Shaping a minibinder for immunity protein 10

An exposed protein sheet poses an awkward chemical problem: oily and charged side chains stand next to one another, and a partner has to suit both. On immunity protein 10 of a polymorphic toxin system from Pseudomonadota, the site is mostly strand, with nonpolar Phe69, Met71 and Val83, positive Lys45 and Arg47, and negative Glu58 and Glu101. Covering a charge costs it the company of water, so something must be offered in return. Every structure and binding effect described here is computed by a predictive model rather than measured.

The target sequence: MSMVFGGYIVDADGYRHQLEAIMDPEELDVRGVLTSIGKGSGVIKMRCESESEGRPYELALYVESESFFLMLSEYDKDGEHVVRAMTDLNSKNELVSILGEMYPARAVTHDVEIVCSIFIEFARSGNVSVDIMA

The starting binder, 91 residues long: MKEFVEIRGTFTYPPEDDPDEEREMEVDFLIPRDPDSRNERQFNFFDDDPDADAIIQSADVIDSLRTEEGVRAFYEENGGEILSERLIRIN

Co-folded model of the target and the binder:
Amino acid sequence: MSMVFGGYIVDADGYRHQLEAIMDPEELDVRGVLTSIGKGSGVIKMRCESESEGRPYELALYVESESFFLMLSEYDKDGEHVVRAMTDLNSKNELVSILGEMYPARAVTHDVEIVCSIFIEFARSGNVSVDIMA
Amino acid sequence: MKEFVEIRGTFTYPPEDDPDEEREMEVDFLIPRDPDSRNERQFNFFDDDPDADAIIQSADVIDSLRTEEGVRAFYEENGGEILSERLIRIN
């Protein structure tokens, strides 16, 4: 299973750093990129190069000030694009702003280690547990 | 429900040190359909090539890349090819 990992980070001074794409990233690659975000912002993606029916094709992270929203993209049975997001973080009925968009707080984590584990699972298996993202 | 259109494609550009060369770079755009969105982000999924990055971030280009029409015009004007367009819905 071939994966490509990349995206961009905006640092505290407002400078955008386009990341070099990493083919078939290993755990250290994932942790290196995600920890480099710090308190900055950005969009980080991992895409499956080979398409398979019933499988996710892309995991995307949208981040700002240590608020993390993950979007797992896949095809449904009708061939339409659908997304899964985190669902088990809390029950608060609040909105969180990330990169100019408002997301329900139940789908946002503030723990980069959770984000790392999800990207590593996607890199290794091409999916993420439905208990974590639904 | 939030809706986005993802437009993925390639564009071509000459590197700074060889204007007769033609390089290609893949780039994705995620464009919200919510009229209240301030869309403060762009996706780039390619190597850090400062020549390609400078084109996308130039003042004449960057603001137009917030709309589907602007993204399509960008590809047409820069020898590009749209590879996919995907409607994305988040509940």

At the outset, the binder's Ile88 and Ile90 cover the nonpolar patch, its Glu6, Glu26 and Asp28 face the positive pair, and its Lys2 pairs with the target's Glu101. Each mutant is built on and compared with the template, the best design so far. Substitutions always refer to the binder.

The binder bearing p.Phe45Asn is predicted to stick to the target about as well as the template. The loop phenylalanine only grazes the target's Gly7 and Gln18, while asparagine makes a backbone hydrogen bond to Gln18. A ring so lightly engaged probably has little to lose. The template stays.

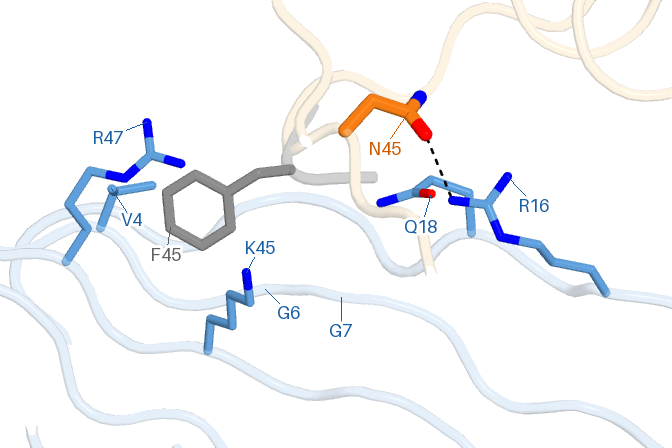
p.Phe45Asn near the target's Gly7 and Gln18, with the old side chain gray, the new one orange and target residues blue. Dashes in these pictures mark polar contacts in a single prediction; only those that persist from model to model count as bonds in the text.

For p.Glu6Leu with p.Asp48Glu, the predicted binding outlook is neutral. Glu6, on the first strand, forms a salt bridge with the target's Lys45 but also sits near its like-charged Glu58. Leucine gives up both attraction and repulsion, which may cancel. Residue 48 rests against the target's Gln18 at either length. Neither change is kept.

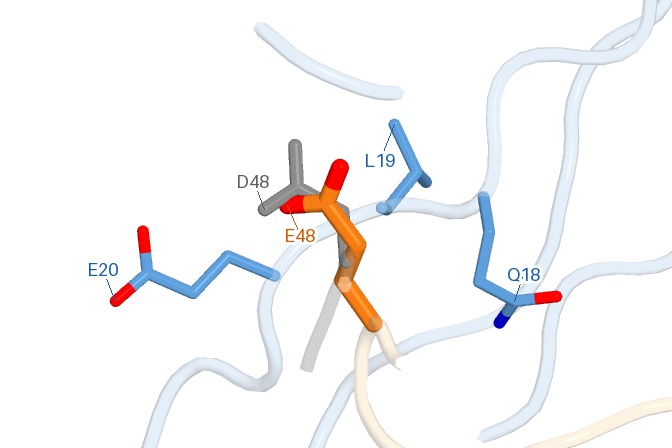
p.Asp48Glu beside the target's Gln18, Leu19 and Glu20.

After p.Arg41Ser and p.Phe43Tyr, the binder is expected to bind much as before. On the third strand, neither residue at 41 has a lasting target contact. Phe43 brushes the target's Tyr8, whereas tyrosine packs against and hydrogen-bonds to its Arg16. New polar contacts may merely replace bonds to water, and the template is unchanged.

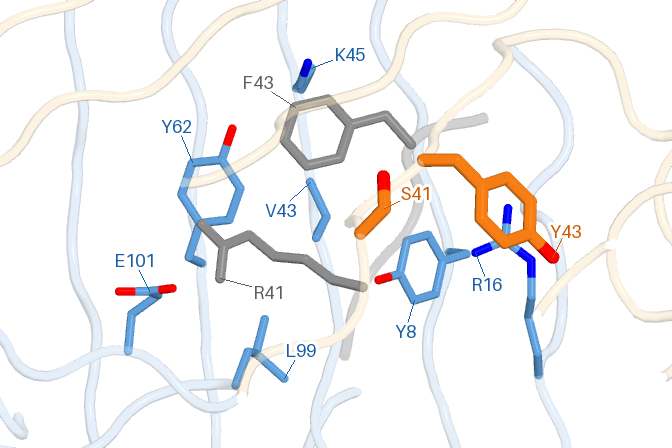
p.Phe43Tyr and p.Arg41Ser with the target's Tyr8, Arg16 and Tyr62.

Next come p.Phe4Leu, p.Glu6Tyr and p.Phe45Trp, and the predicted call is no real effect on binding. Leucine loosens the first strand's packing against the target's Glu101. Tyr6 trades the salt bridge for hydrogen bonds to the target's Arg47 and Glu58, and the larger Trp45 reaches its Lys45. Gains and losses seem to balance, and none of these is retained.

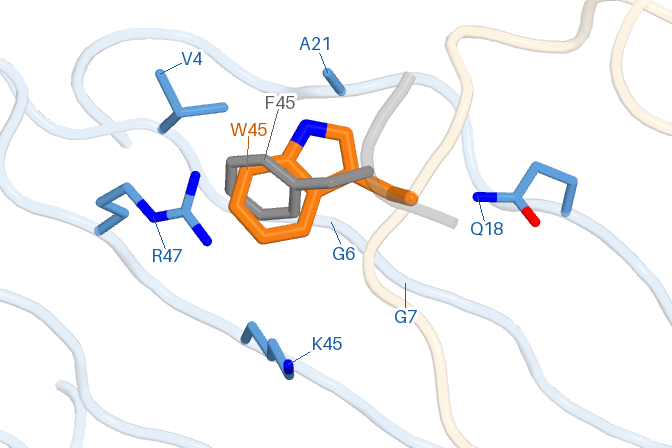
p.Phe45Trp among the target's Gly7, Gln18 and Lys45.

According to the prediction, p.Arg86His makes the binder better at holding the target. Arginine on the fourth strand lies against the target's Tyr57 and His81. Histidine packs against and hydrogen-bonds to both Tyr75 and His81, and the binder's distant Pro32 also settles against the target's Glu101. A compact ring with polar nitrogens plausibly suits these aromatic neighbours better than a long, flexible cation. This mutant becomes the template.

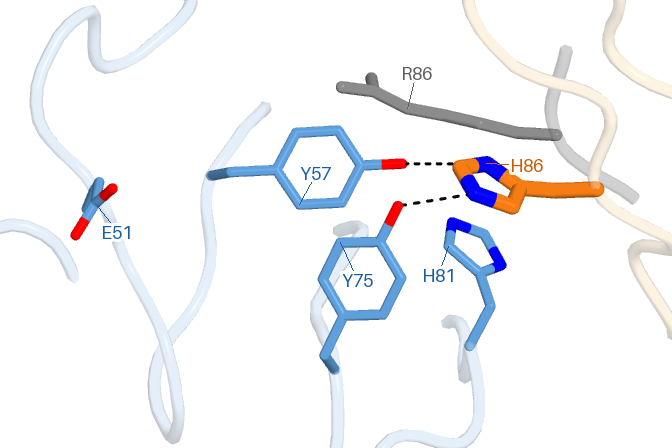
p.Arg86His with the target's Tyr57, Tyr75 and His81.

The binder bearing p.Glu26Lys, p.Asp48Val and p.Asp53Glu is expected to stick less well than the template. Reversing the charge at 26, on the second strand, removes a salt bridge to the target's Arg47. Val48 still touches the target's Gln18 and adds Glu20, while Glu53, in the helix, preserves the salt bridge to its Arg16. The charge reversal is a reasonable suspect, though it is not tested alone. All three are dropped.

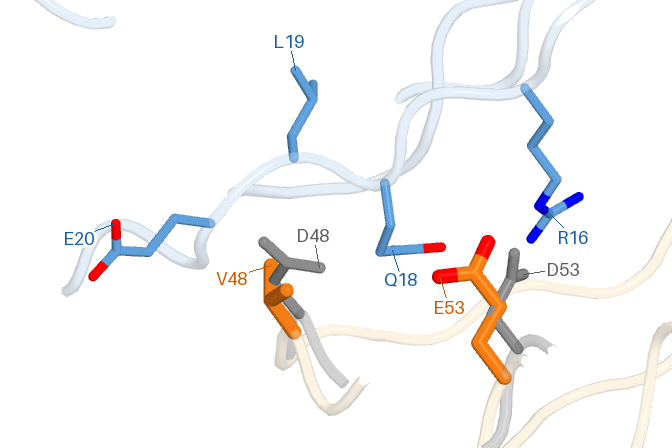
p.Asp48Val and p.Asp53Glu near the target's Arg16, Gln18 and Glu20.

For p.Phe4Met with p.Gln42Tyr, the predicted binding outlook is positive. Methionine touches the target only lightly, where phenylalanine lay against its Glu101 and Tyr103. On the third strand, the previously idle position 42 now packs against the target's Tyr62 and Leu99 and hydrogen-bonds to Tyr103 and the backbone of Ile98 and Leu99. Tyrosine offers both a ring to bury and a hydroxyl to anchor, so it is the more plausible contributor, but the pair is inseparable here. Both enter the template.

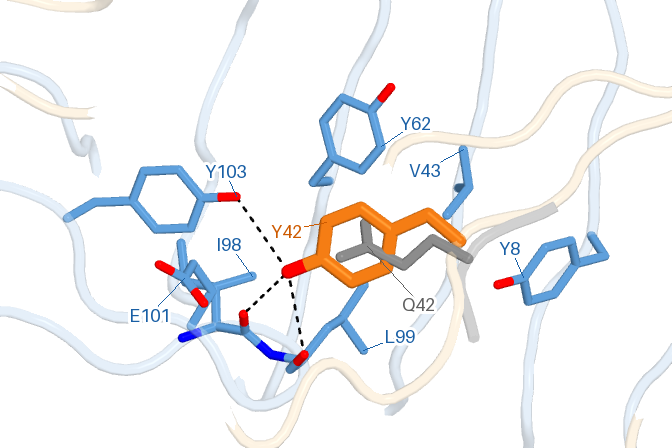
p.Gln42Tyr among the target's Tyr62, Ile98, Leu99 and Tyr103.

After p.Leu87Phe, the binder is predicted to bind more loosely. Both side chains make only glancing contact with the target's His81, and the binder's neighbouring His86 even gains a hydrogen bond to the target's Tyr57. The contacts do not explain the loss, and leucine stays.

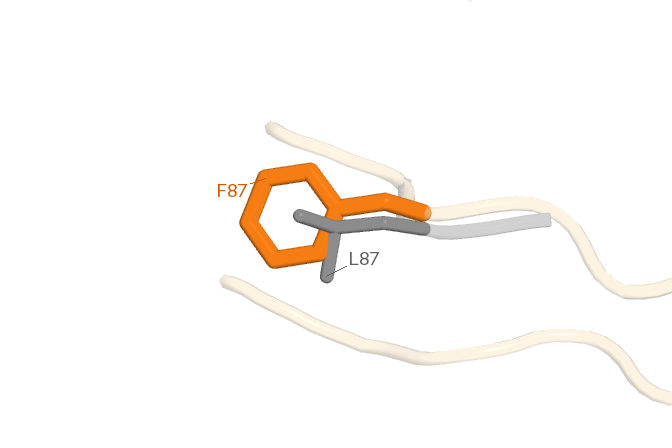
p.Leu87Phe, with no target residue near enough to draw.

For p.Asp34Tyr, p.Ser37Val and p.His86Leu together, the predicted call is greatly reduced binding. The model cannot place this mutant reliably, so its new contacts are unknown. In the template, loop residue Asp34 has no regular partner, Ser37 hydrogen-bonds to the target's Glu101, and His86 bonds to its Tyr75 and His81. Valine and leucine side chains cannot make such bonds, so two separate anchors may fail at once. The mutant is discarded.

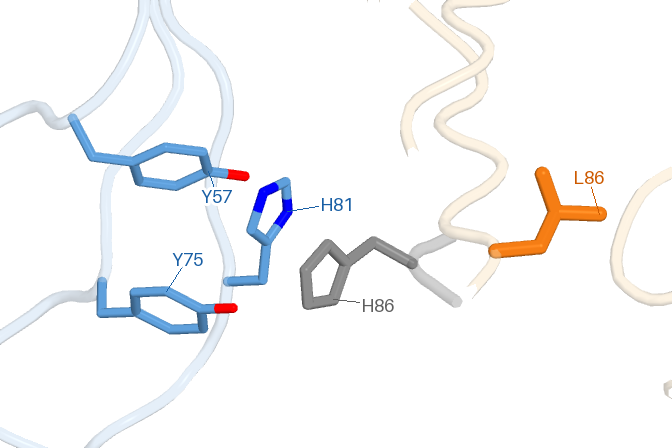
p.His86Leu, laid onto the earlier design's pose, with the target's Tyr57, Tyr75 and His81.

According to the prediction, p.Lys2Glu with p.Glu6Tyr makes the binder worse at holding the target. Lys2, on the first strand, pairs with the target's Glu101, hydrogen-bonds to the Met102 backbone and packs along Glu101 to Tyr103. Glutamate does none of this, although the binder's Arg33 steps in to pair with Glu101. Tyr6 hydrogen-bonds to the target's Lys45 and Glu58. Since Tyr6 appeared in a neutral mutant earlier, suspicion falls on losing the lysine. Neither is kept.

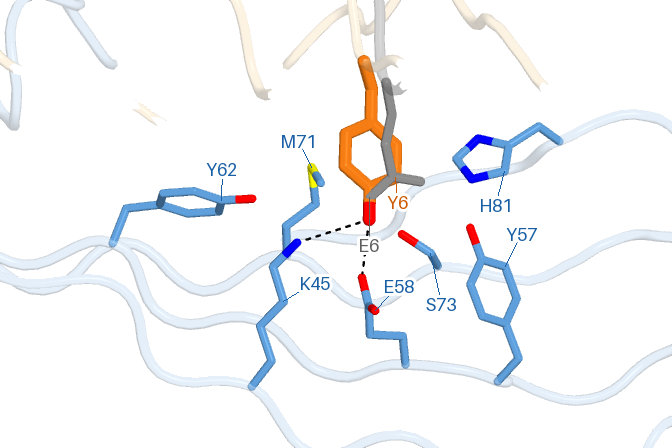
p.Glu6Tyr near the target's Lys45 and Glu58.

The binder bearing p.Pro32Asn is predicted to stick less well than the template. Proline, on the second strand, rests against the target's Glu101. Asparagine keeps that contact and adds a hydrogen bond, but the binder's Phe46 loses its packing on the target's Gly6. Proline's rigidity may be worth more than an exposed hydrogen bond, and it remains.

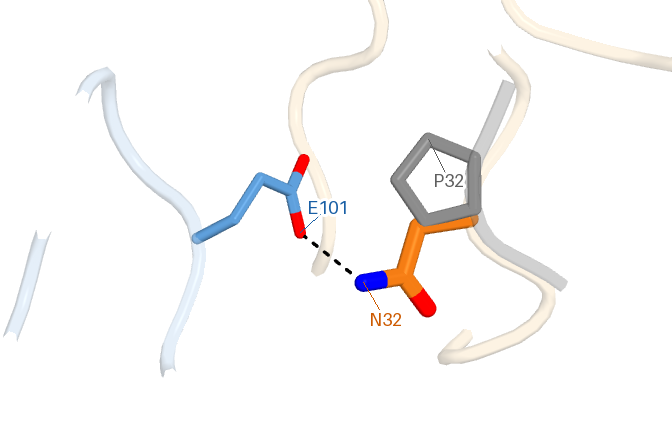
p.Pro32Asn beside the target's Glu101.

For p.Lys2Tyr, p.Glu26Asp and p.Arg41Gly, the predicted binding outlook is strongly negative. Tyr2 packs against the target's Leu95 and Met102 but lacks lysine's salt bridge and backbone bond. Asp26 keeps its charge yet loses the target's Arg47, presumably because it is too short. Gly41 gives up only a faint contact with the target's Tyr8, though glycine can also destabilize a strand. The blame cannot be divided, and the template stands.

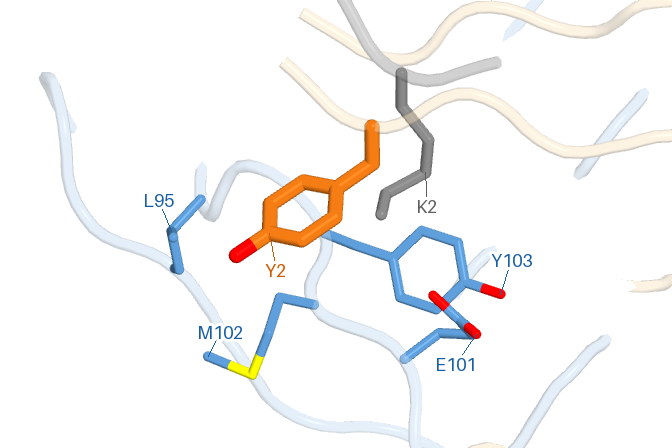
p.Lys2Tyr with the target's Leu95, Glu101, Met102 and Tyr103.

After p.Arg8Val, the binder is expected to bind more loosely. Arg8, on the first strand, sits close to the target's Arg47, and valine removes this apparent repulsion without making a contact of its own. The interface does not account for the result, a warning against judging like charges by proximity alone. Arginine is retained.

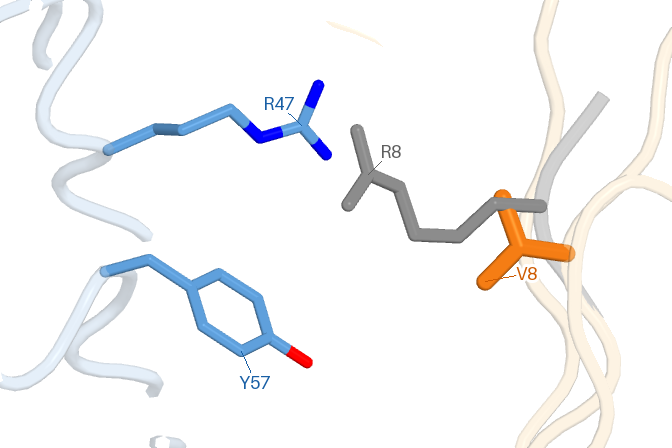
p.Arg8Val near the target's Arg47 and Tyr57.

With p.Glu6Arg and p.Asp53Glu, the predicted call is reduced binding. Arg6 gains a salt bridge to the target's Glu58 and a hydrogen bond to its Tyr57, but brings positive charge up to its Lys45 and Arg47. Residue 53 pairs with the target's Arg16 either way. The mixed charges around position 6 seem to accommodate an acid or a neutral residue more readily than a base. Neither substitution goes forward.

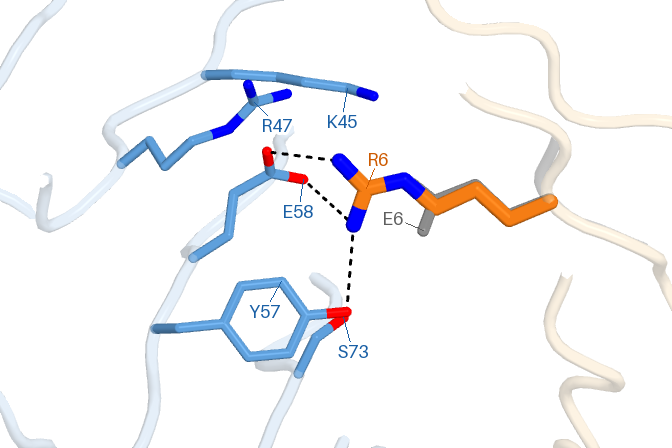
p.Glu6Arg among the target's Lys45, Arg47, Tyr57 and Glu58.

According to the prediction, p.Glu40Val, p.Phe46Tyr and p.Asp53Glu together make the binder better at holding the target, and they form the new template. Loop residue Val40 loses contact with the target's Leu99 but also takes an acid away from its Glu64. Phe46 lay across the target's Val4 to Gly6, Lys45 and Arg47, whereas Tyr46 rests on Val4 and Ala21. Glu53 now only skims the target's Arg16, and the binder's Asp28 loses its salt bridge to the target's Lys45.

These local losses accompany a wider rearrangement. The binder's Phe45 takes over the surface that Phe46 covered, its Arg41 occupies the former site of Tyr42, and its Asn39 meets the target's Gly100 and Glu101. The third strand appears to have slid by one residue, and no single substitution can be credited.

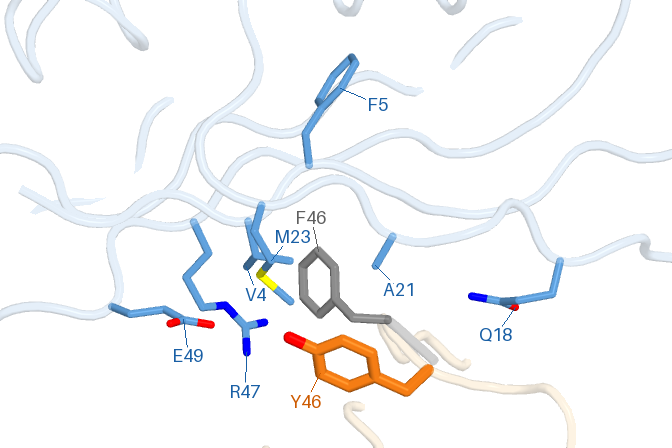
p.Phe46Tyr with the target's Val4, Phe5, Ala21 and Arg47.

The binder bearing p.Thr12Ser is expected to stick about as well as the template. This first-strand position has no persistent target contact with either residue, so losing a methyl group probably matters little, although the binder's Asn39 and Arg41 stop packing against the target's Glu101. Threonine stays.

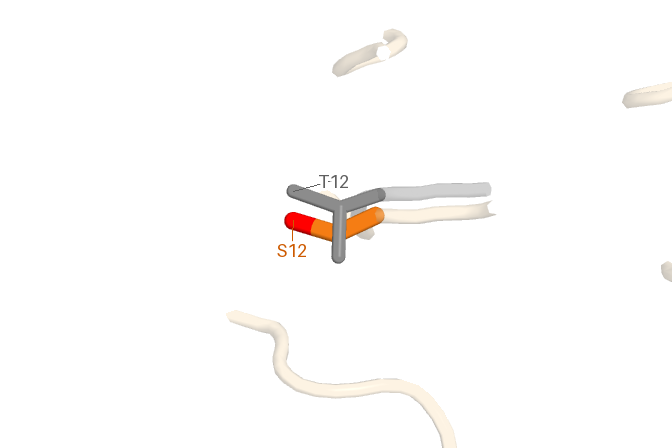
p.Thr12Ser, with no target residue within drawing range.

For p.Arg41Asp, the predicted binding outlook is neutral. Arginine here packs against the target's Tyr62 and Glu101 and hydrogen-bonds to Tyr103 and the backbone of Ile98 and Leu99. Aspartate replaces all that with a hydrogen bond to the target's Tyr8, while the binder's Ile90 picks up contact with the target's Tyr103. The contacts do not readily explain this tolerance, but a well-connected residue is evidently not always essential. The template is kept.

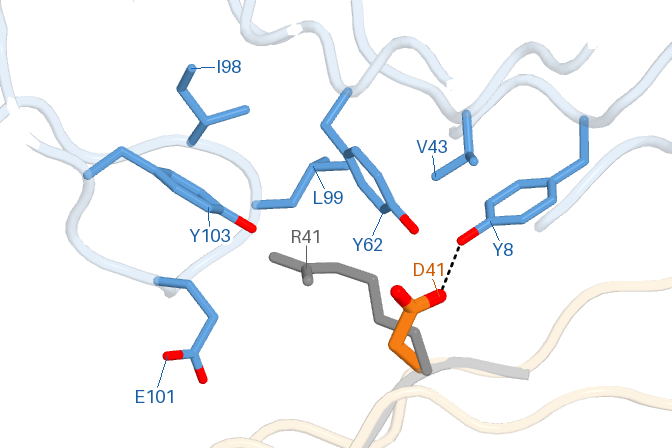
p.Arg41Asp among the target's Tyr8, Tyr62, Leu99 and Tyr103.

The best design overall carries p.Phe4Met, p.Glu40Val, p.Gln42Tyr, p.Phe46Tyr, p.Asp53Glu and p.Arg86His. It is predicted to bind far better than the starting binder, with a confidently modelled interface.

Its sequence: MKEMVEIRGTFTYPPEDDPDEEREMEVDFLIPRDPDSRNVRYFNFYDDDPDAEAIIQSADVIDSLRTEEGVRAFYEENGGEILSEHLIRIN

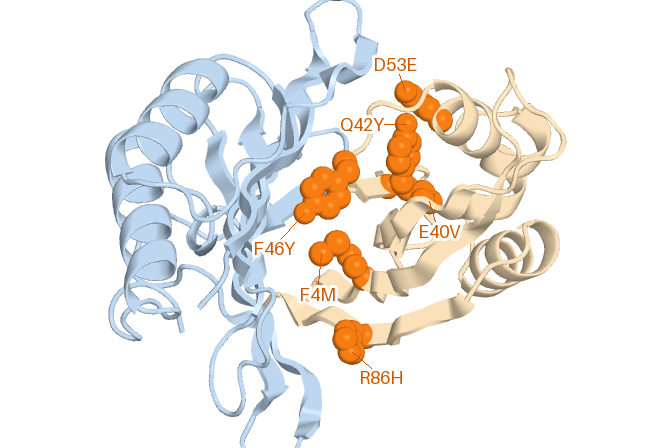
The whole final complex, with the target pale blue, the binder pale orange and side chains that differ from the start as orange spheres.

The predictions favor a binder that holds several parts of this target at once. Histidine at binder position 86, facing the target's Tyr75 and His81, is the one gain isolated by a single substitution. Nearby, nonpolar Ile88 and Ile90 cover the target's Phe69, Met71 and Val83, though neither is varied. The binder's aromatic residues at 42, 43, 45 and 46 line the target's first strands, with backbone hydrogen bonds from this segment to its Arg16 and Gln18. Around the target's Glu101, the predictions favor lysine at binder position 2, proline at 32 and, less certainly, serine at 37. Opposite its Arg47, they favor a full-length glutamate at 26, although the evidence for 2, 26 and 37 comes only from combined substitutions.

The changes to avoid, on these predictions, are a positive charge at binder position 6, valine in place of Arg8, phenylalanine at 87, and stripping the polar side chains from 37 and 86 together. Positions 12 and 41 leave some freedom. An added hydrogen bond is no guarantee of a predicted gain, so each substitution is best judged by what happens across the whole interface.